Client: Which surface of the target does this nanobody cover?

Consultant: A mostly helical face and an adjoining loop on a TetR family transcriptional regulator C-terminal domain-containing protein from the Pseudomonas syringae group. All structures and binding effects here are computed, and none has been checked by experiment.

Client: Here is the target sequence: MPAVLEHRDKKIAGRLQGADQVASLQGFQSFLKQVMSFSIEDAAVSQALMIINTESLSVTHPAHRWFSERFAIVHGHLQAHLKLLVEAGEIRADIDARQISLEIAAMMDGMQIQWLRSPGDVQIEEGFARFLERLARDLAAR

And the starting nanobody: QVQLQESGGGLVQAGGSLRLSCAASGNISSKKAMGWYRQAPGKEREFVAAISSKGTTAYADSVKGRFTISRDNAKNTVYLQMNSLKPEDTAVYYCASLLVPYWGQGTQVTVSS

Folding the sequences together gives this model.
Amino acid sequence: MPAVLEHRDKKIAGRLQGADQVASLQGFQSFLKQVMSFSIEDAAVSQALMIINTESLSVTHPAHRWFSERFAIVHGHLQAHLKLLVEAGEIRADIDARQISLEIAAMMDGMQIQWLRSPGDVQIEEGFARFLERLARDLAAR
Amino acid sequence: QVQLQESGGGLVQAGGSLRLSCAASGNISSKKAMGWYRQAPGKEREFVAAISSKGTTAYADSVKGRFTISRDNAKNTVYLQMNSLKPEDTAVYYCASLLVPYWGQGTQVTVSS
Repeated sequence: MPAVLEHRDKKIAGRLQGADQVASLQGFQSFLKQVMSFSIEDAAVSQALMIINTESLSVTHPAHRWFSERFAIVHGHLQAHLKLLVEAGEIRADIDARQISLEIAAMMDGMQIQWLRSPGDVQIEEGFARFLERLARDLAAR
Repeated sequence: QVQLQESGGGLVQAGGSLRLSCAASGNISSKKAMGWYRQAPGKEREFVAAISSKGTTAYADSVKGRFTISRDNAKNTVYLQMNSLKPEDTAVYYCASLLVPYWGQGTQVTVSS
């Protein structure tokens, strides 16, 4: 399963490489929306990832280290983006970049689980966009 | 097919300096947001420094004031200047694009006391 997830991550990465990127709050939102959209293209793969992510919390699970390192990279990238936005004056300086990174990652995973349980009821892309709009207003406020 | 290639690591005494380079190729442009990460033995990979498409920089607290990230867009290359090195900076250093979860193979930095 880690090989399937690694392949999916690299495929998503390849699709984002041509995206025009600027250090702006709107650009960061667009980036996160694209990652969510690509992540949910295959519900069976998304479900398998959520199951193995949870099972690998056990330190003896063969994928434990792989998922731990993957989240360290994800949190590191999110934190880097947030710090760059602060330095560019796009968001307020009194933010906790690590905490916000954890919240974003948690919301992405949690919304996928909710969607997988009720795919006809959960409008995951619209809901995630609204979450990002609220987050952006909070980060940009004052 | 290698799209990010780190170089410049080595053995250095505490207080010394090293300059790491990251040559980007293929679909990866150093003109976009790029970063450096490191992983010491038995530890998680951690953020070190980042540079945005507009040239804004950010640093981990543990390296701020000692490390400087920069780039040369003509060479499609990102640099990490590491000054006042400490033994706790010993790690494999990885270059990455912040827009995609892809990184290079890493370069070893070892700081002896």

Numbering runs sequentially along each chain, with no antibody scheme. Would you expect the binder swaps Ser52→Arg and Leu99→Thr to help it engage the target?

Consultant: No, predicted engagement seems unaffected. In CDR2, Arg52 keeps serine's contact with target Leu84, adds Ala23 and hydrogen-bonds to the Val22 backbone. In CDR3, position 99 trades target Gln21 for Ala19 and Phe31. The new contacts bring no net gain, so the starting design remains the current lead.

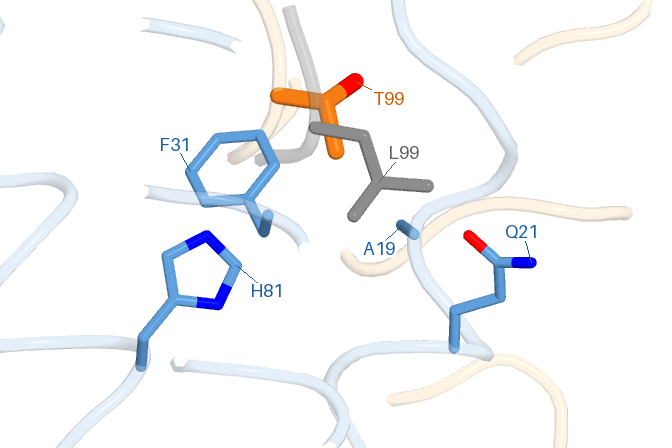
Leu99→Thr, with the old side chain gray, the new one orange, and target Ala19, Gln21 and Phe31 blue. Only one of the repeated predictions is pictured each time, with dashes for its possible hydrogen bonds; the text follows the consensus of the predictions, so the two can differ.

Client: How does a candidate with Tyr59→Phe and Leu99→Ile fare against the current lead?

Consultant: It is predicted to fare about equally. Binder Tyr59 only grazes target Lys83, and phenylalanine there finds no lasting partner. Ile99 leaves target Gln21 for the hydrophobic Leu16 and Phe31. Neither swap is kept.

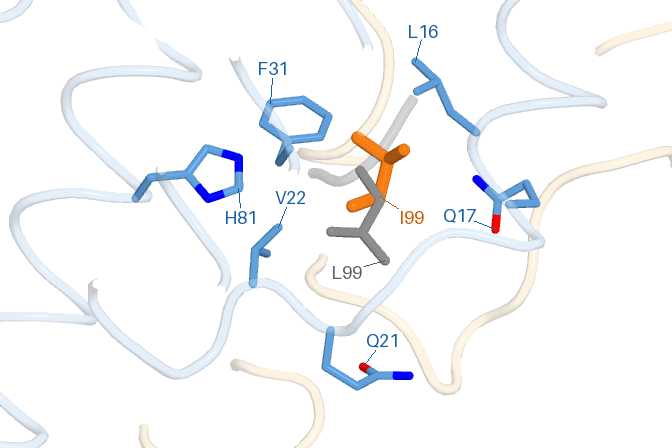
Leu99→Ile beside target Leu16, Gln21 and Phe31.

Client: I need a binder at least as good as the current lead. Does Ser53→Thr with Leu99→Ser clear that bar?

Consultant: Yes, it should match it. Thr53 in CDR2 rests against target Asp20, where serine only skimmed the surface nearby. Ser99 meets target Phe31 instead of Gln21, while binder Lys32 loses its hydrogen bond to the target's Gln17 backbone. The current lead stays.

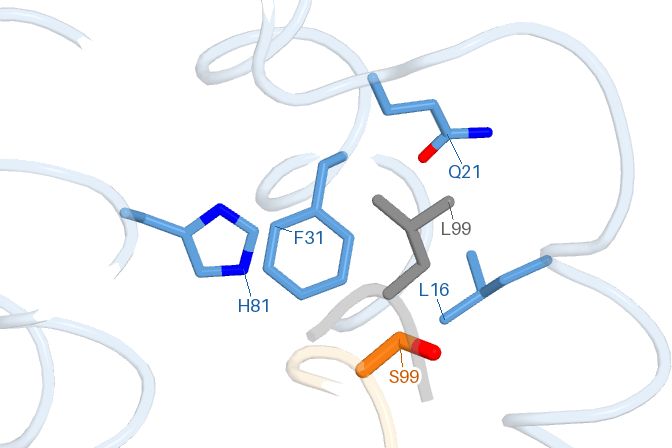
Leu99→Ser with target Leu16, Gln21 and Phe31.

Client: Would you expect Leu99→Phe to help?

Consultant: Yes, it should help. Where leucine touched target Gln21, phenylalanine lies against Leu16, Val22 and Phe31. Its broad nonpolar ring probably fills this hydrophobic patch better than threonine, isoleucine or serine can. This candidate becomes the current lead.

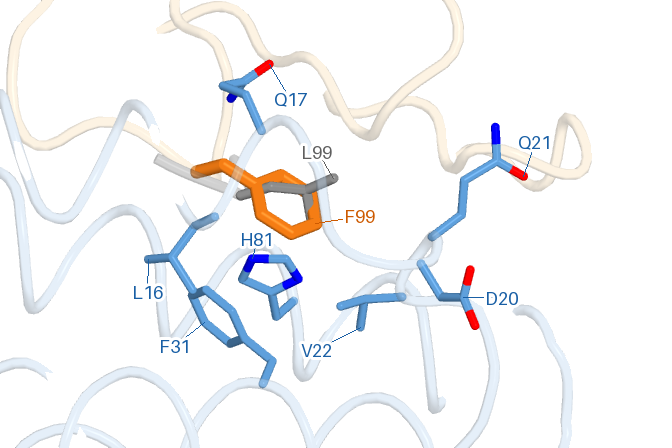
Leu99→Phe among target Leu16, Gln21, Val22 and Phe31.

Client: How does Lys32→Met compare?

Consultant: It is predicted to fare worse. Lys32 in CDR1 leans on target Gln17 and hydrogen-bonds to its backbone. Methionine touches target Leu16 instead, and its side chain cannot donate that bond, which may explain the loss. Lysine stays.

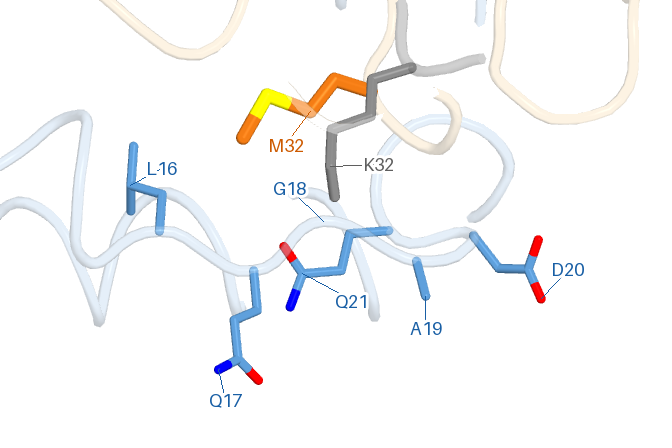
Lys32→Met near target Leu16 and Gln17.

Client: Does Val100→Ser with Pro101→Leu at least equal the current lead?

Consultant: Yes, it matches it in the predictions. Ser100 keeps a backbone hydrogen bond to target His77 but gives up valine's contact with Ala13. Leu101 touches target Asp9, as proline did. Binder Asp61 gains a salt bridge to target Lys83, while other contacts drop away, including binder Tyr37's bond to the target's Gly76 backbone. The pair is not adopted.

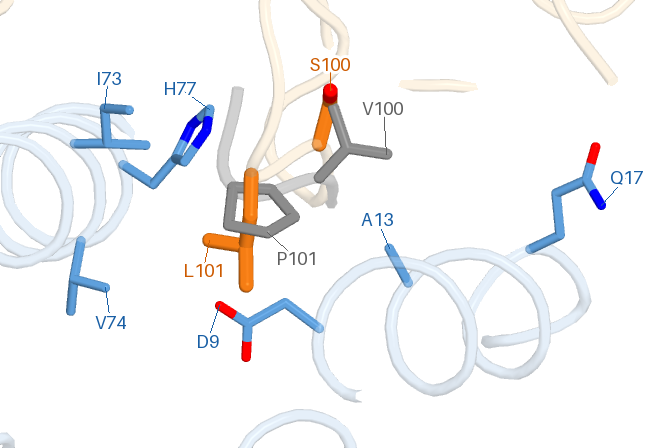
Val100→Ser and Pro101→Leu with target Asp9, Ala13 and His77.

Client: Would Lys32→Gln, Thr57→Leu, Ala58→His and Phe99→Tyr together help engagement?

Consultant: No, they should hinder it severely. Gln32 lets go of target Gln17, and the more polar Tyr99 retains target Phe31 but loses Leu16 and Val22. Position 57 stays marginal, while the bulkier His58 adds a hydrogen bond to target Glu87. No single swap can be blamed, and all are dropped.

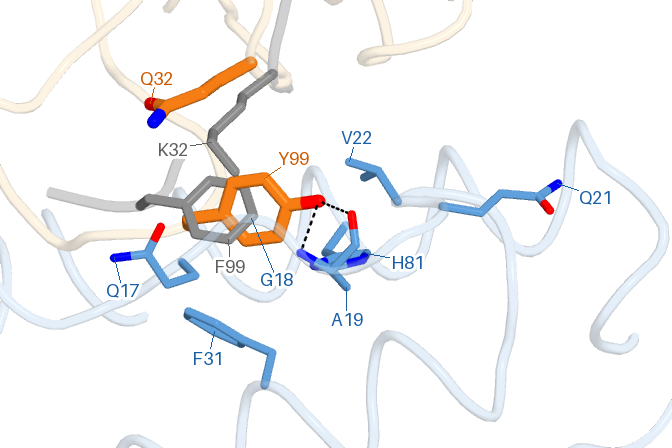
Phe99→Tyr and Lys32→Gln with target Gln17, Val22 and Phe31.

Client: How does Thr56→Ile with Val100→Ser fare?

Consultant: It is predicted to fare better. Ile56 in CDR2 covers target Glu87 and Ala88 as threonine did, with more nonpolar surface. Ser100 loses valine's contact with target Ala13 and the backbone bond to His77. The whole binder shifts, bringing framework Glu44 onto target Ala72, Phe47 onto target Gly76, and Asp61 into a salt bridge with target Lys83, at the cost of some other contacts. The new seating may be the benefit, though neither swap is isolated. Both enter the current lead.

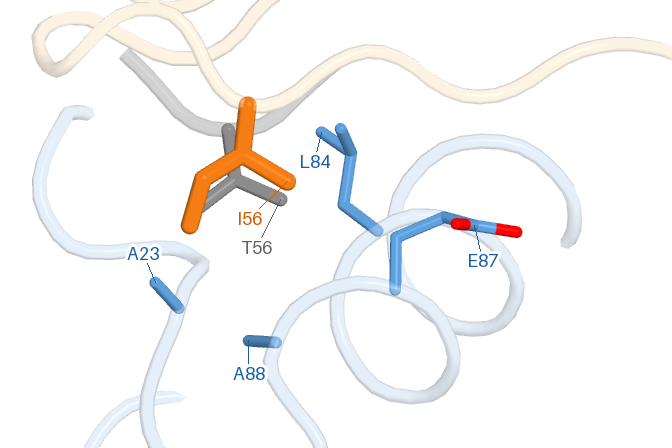
Thr56→Ile beside target Leu84, Glu87 and Ala88.

Client: Does Lys32→Asn clear the bar this lead sets?

Consultant: No, it is expected to fall short. Lysine now only brushes target Asp20, and asparagine sits just as loosely by Gln17, Gly18 and Ala19, so the local contacts explain little. Losses elsewhere may matter, such as binder Phe47 leaving target Gly76 and binder Trp103 leaving target His77. The current lead stands.

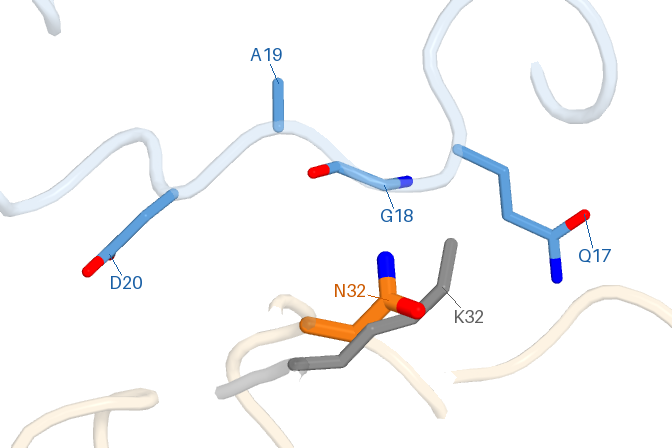
Lys32→Asn by target Gln17, Gly18, Ala19 and Asp20.

Client: Would you expect Ile51→Leu to help?

Consultant: No, modelled engagement seems unaffected. Either isomer at this CDR2 position hardly reaches target Leu84. Binder Ser52 regains contact with that leucine without evident benefit, so isoleucine stays.

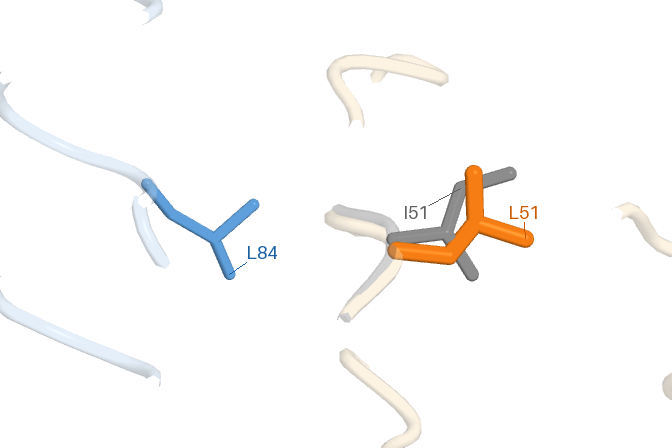
Ile51→Leu near target Leu84.

Client: How does Ala58→Met with Tyr102→Trp compare with the current lead?

Consultant: It is predicted to fare far worse. In the current lead, Ala58 in CDR2 sits against target Lys83 and Leu84, and Tyr102 in CDR3 against target Lys10. The candidate cannot be placed reliably on the target, so its contacts are unknown. Methionine may be too long for alanine's space. Neither swap is kept.

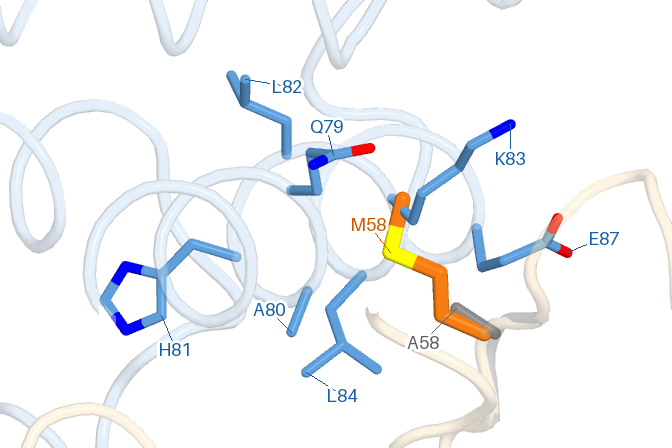
Ala58→Met, laid onto the earlier design's pose, with target Ala80, Lys83 and Leu84.

Client: Is Tyr102→Trp alone at least as good as the current lead?

Consultant: Yes, it should match it. Tryptophan gives up target Lys10 and only grazes Gly14, apparently at little cost. That points to Ala58→Met as the likely problem in the previous pair. Tyrosine stays.

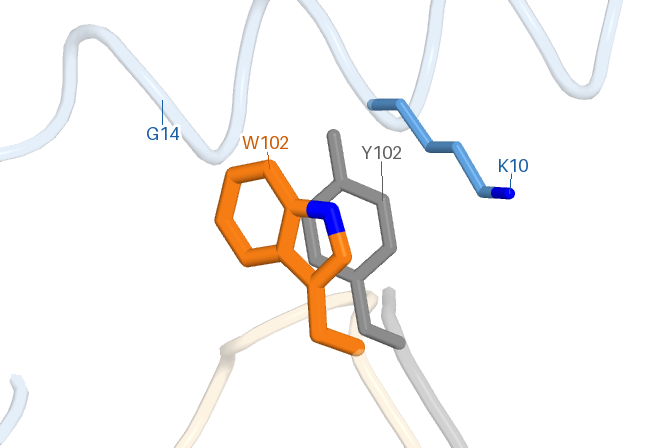
Tyr102→Trp with target Lys10 and Gly14.

Client: Would Lys31→Arg, Lys32→Asn, Ser53→Thr and Pro101→Leu together help?

Consultant: Yes, they should help. The old residues at 31, 32 and 53 merely skimmed target Asp20. Now Arg31 rests on target Gly18, Asn32 hydrogen-bonds to target Gln17 and the Gly18 backbone, and Thr53 has no steady partner. Leu101 trades proline's contacts with target Lys10 and Ala13 for Asp9, Arg70 and Ile73, plausibly through its longer reach. Asn32 alone was unfavorable, so its effect seems to depend on its company, and no swap earns sole credit. All four join the current lead.

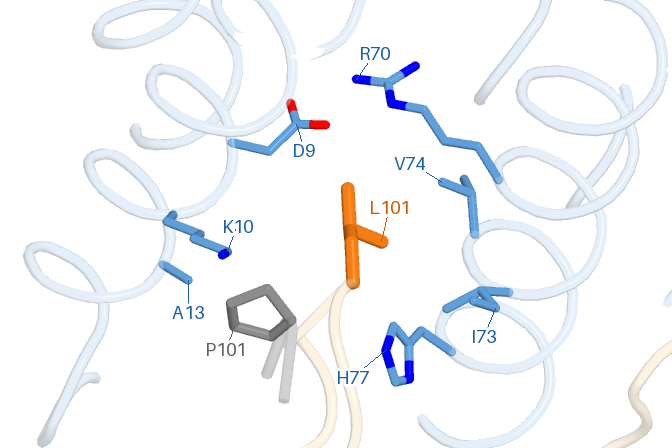
Pro101→Leu among target Asp9, Lys10, Ala13, Arg70 and Ile73.

Client: Briefly, how does Ser97→Asp fare?

Consultant: Far worse, by prediction. Ser97 in CDR3 scarcely meets target His77, and aspartate gains a backbone hydrogen bond to it. However, binder Asn32 loses its bond to target Gly18, and framework Glu44 and Arg45 leave target Ala72 and Ile73. A negative charge here may unsettle the fit, though the mixed gains and losses do not explain so large a drop. Serine stays.

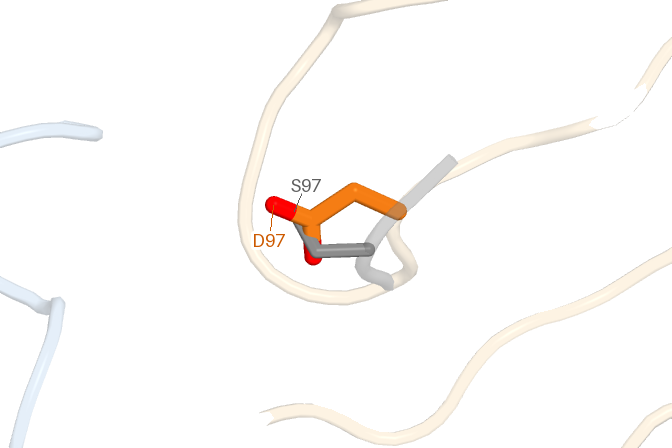
Ser97→Asp, with no target residue close enough to be drawn.

Client: Does Ala50→Lys clear the bar of the current lead?

Consultant: No, it is predicted to fall far short. Ala50 in CDR2 lies against target Leu84, and with lysine no dependable binding arrangement emerges. A long, charged side chain probably fits poorly in that nonpolar spot. Alanine stays.

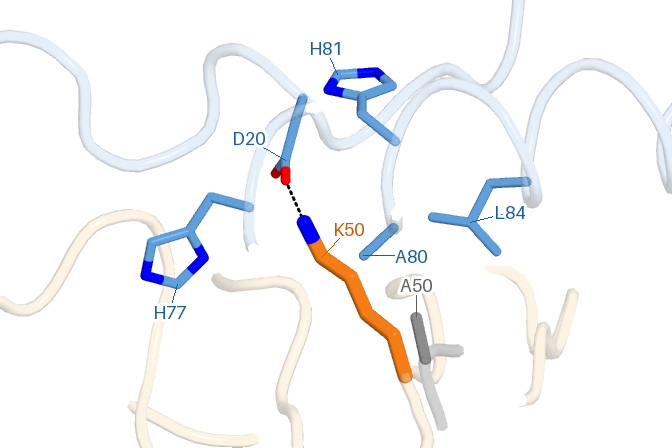
Ala50→Lys with target Ala80, His81 and Leu84.

Client: Which design comes out best overall?

Consultant: The one carrying Lys31→Arg, Lys32→Asn, Ser53→Thr, Thr56→Ile, Leu99→Phe, Val100→Ser and Pro101→Leu. It is predicted to be far better than the start, with a confidently modelled interface.

Its sequence is: QVQLQESGGGLVQAGGSLRLSCAASGNISSRNAMGWYRQAPGKEREFVAAISTKGITAYADSVKGRFTISRDNAKNTVYLQMNSLKPEDTAVYYCASLFSLYWGQGTQVTVSS

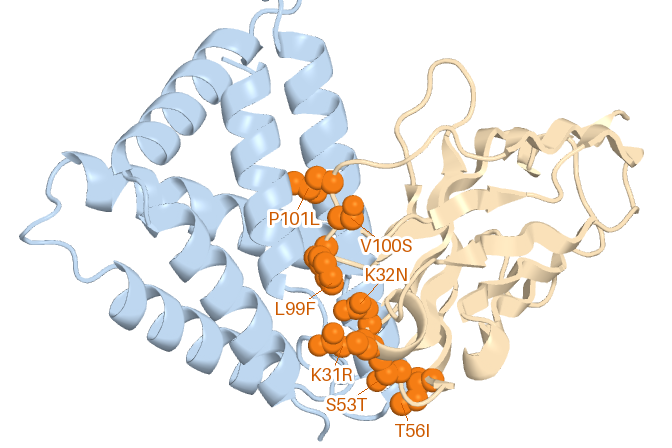
The final complex, with the target pale blue, the binder pale orange, and side chains that differ from the start as orange spheres.

Client: So what does this target want from a binder?

Consultant: Most clearly, the predictions favor a nonpolar aromatic ring at binder position 99, against target Leu16 and Phe31. They also favor small side chains at 50 and 58, against target Leu84. Within combinations, they favor isoleucine at 56 over target Glu87 and Ala88, leucine at 101 reaching target Ile73, and a hydrogen-bonding residue at 32 facing the target loop around Gln17.

The framework carries much of the modelled interface too. Its aromatic Tyr37, Phe47 and Trp103 cover the target helix from Ile73 to Lys83, joined by CDR3's Leu98, while binder Asp61 and Lys64 form salt bridges with target Lys83 and Glu87.

The predictions tolerate conservative swaps at binder 51 and 102, but argue against lysine at 50, aspartate at 97, probably bulk at 58, and methionine or asparagine introduced alone at 32. An added hydrogen bond does not by itself signal improvement, so weigh it against what the rest of the interface loses.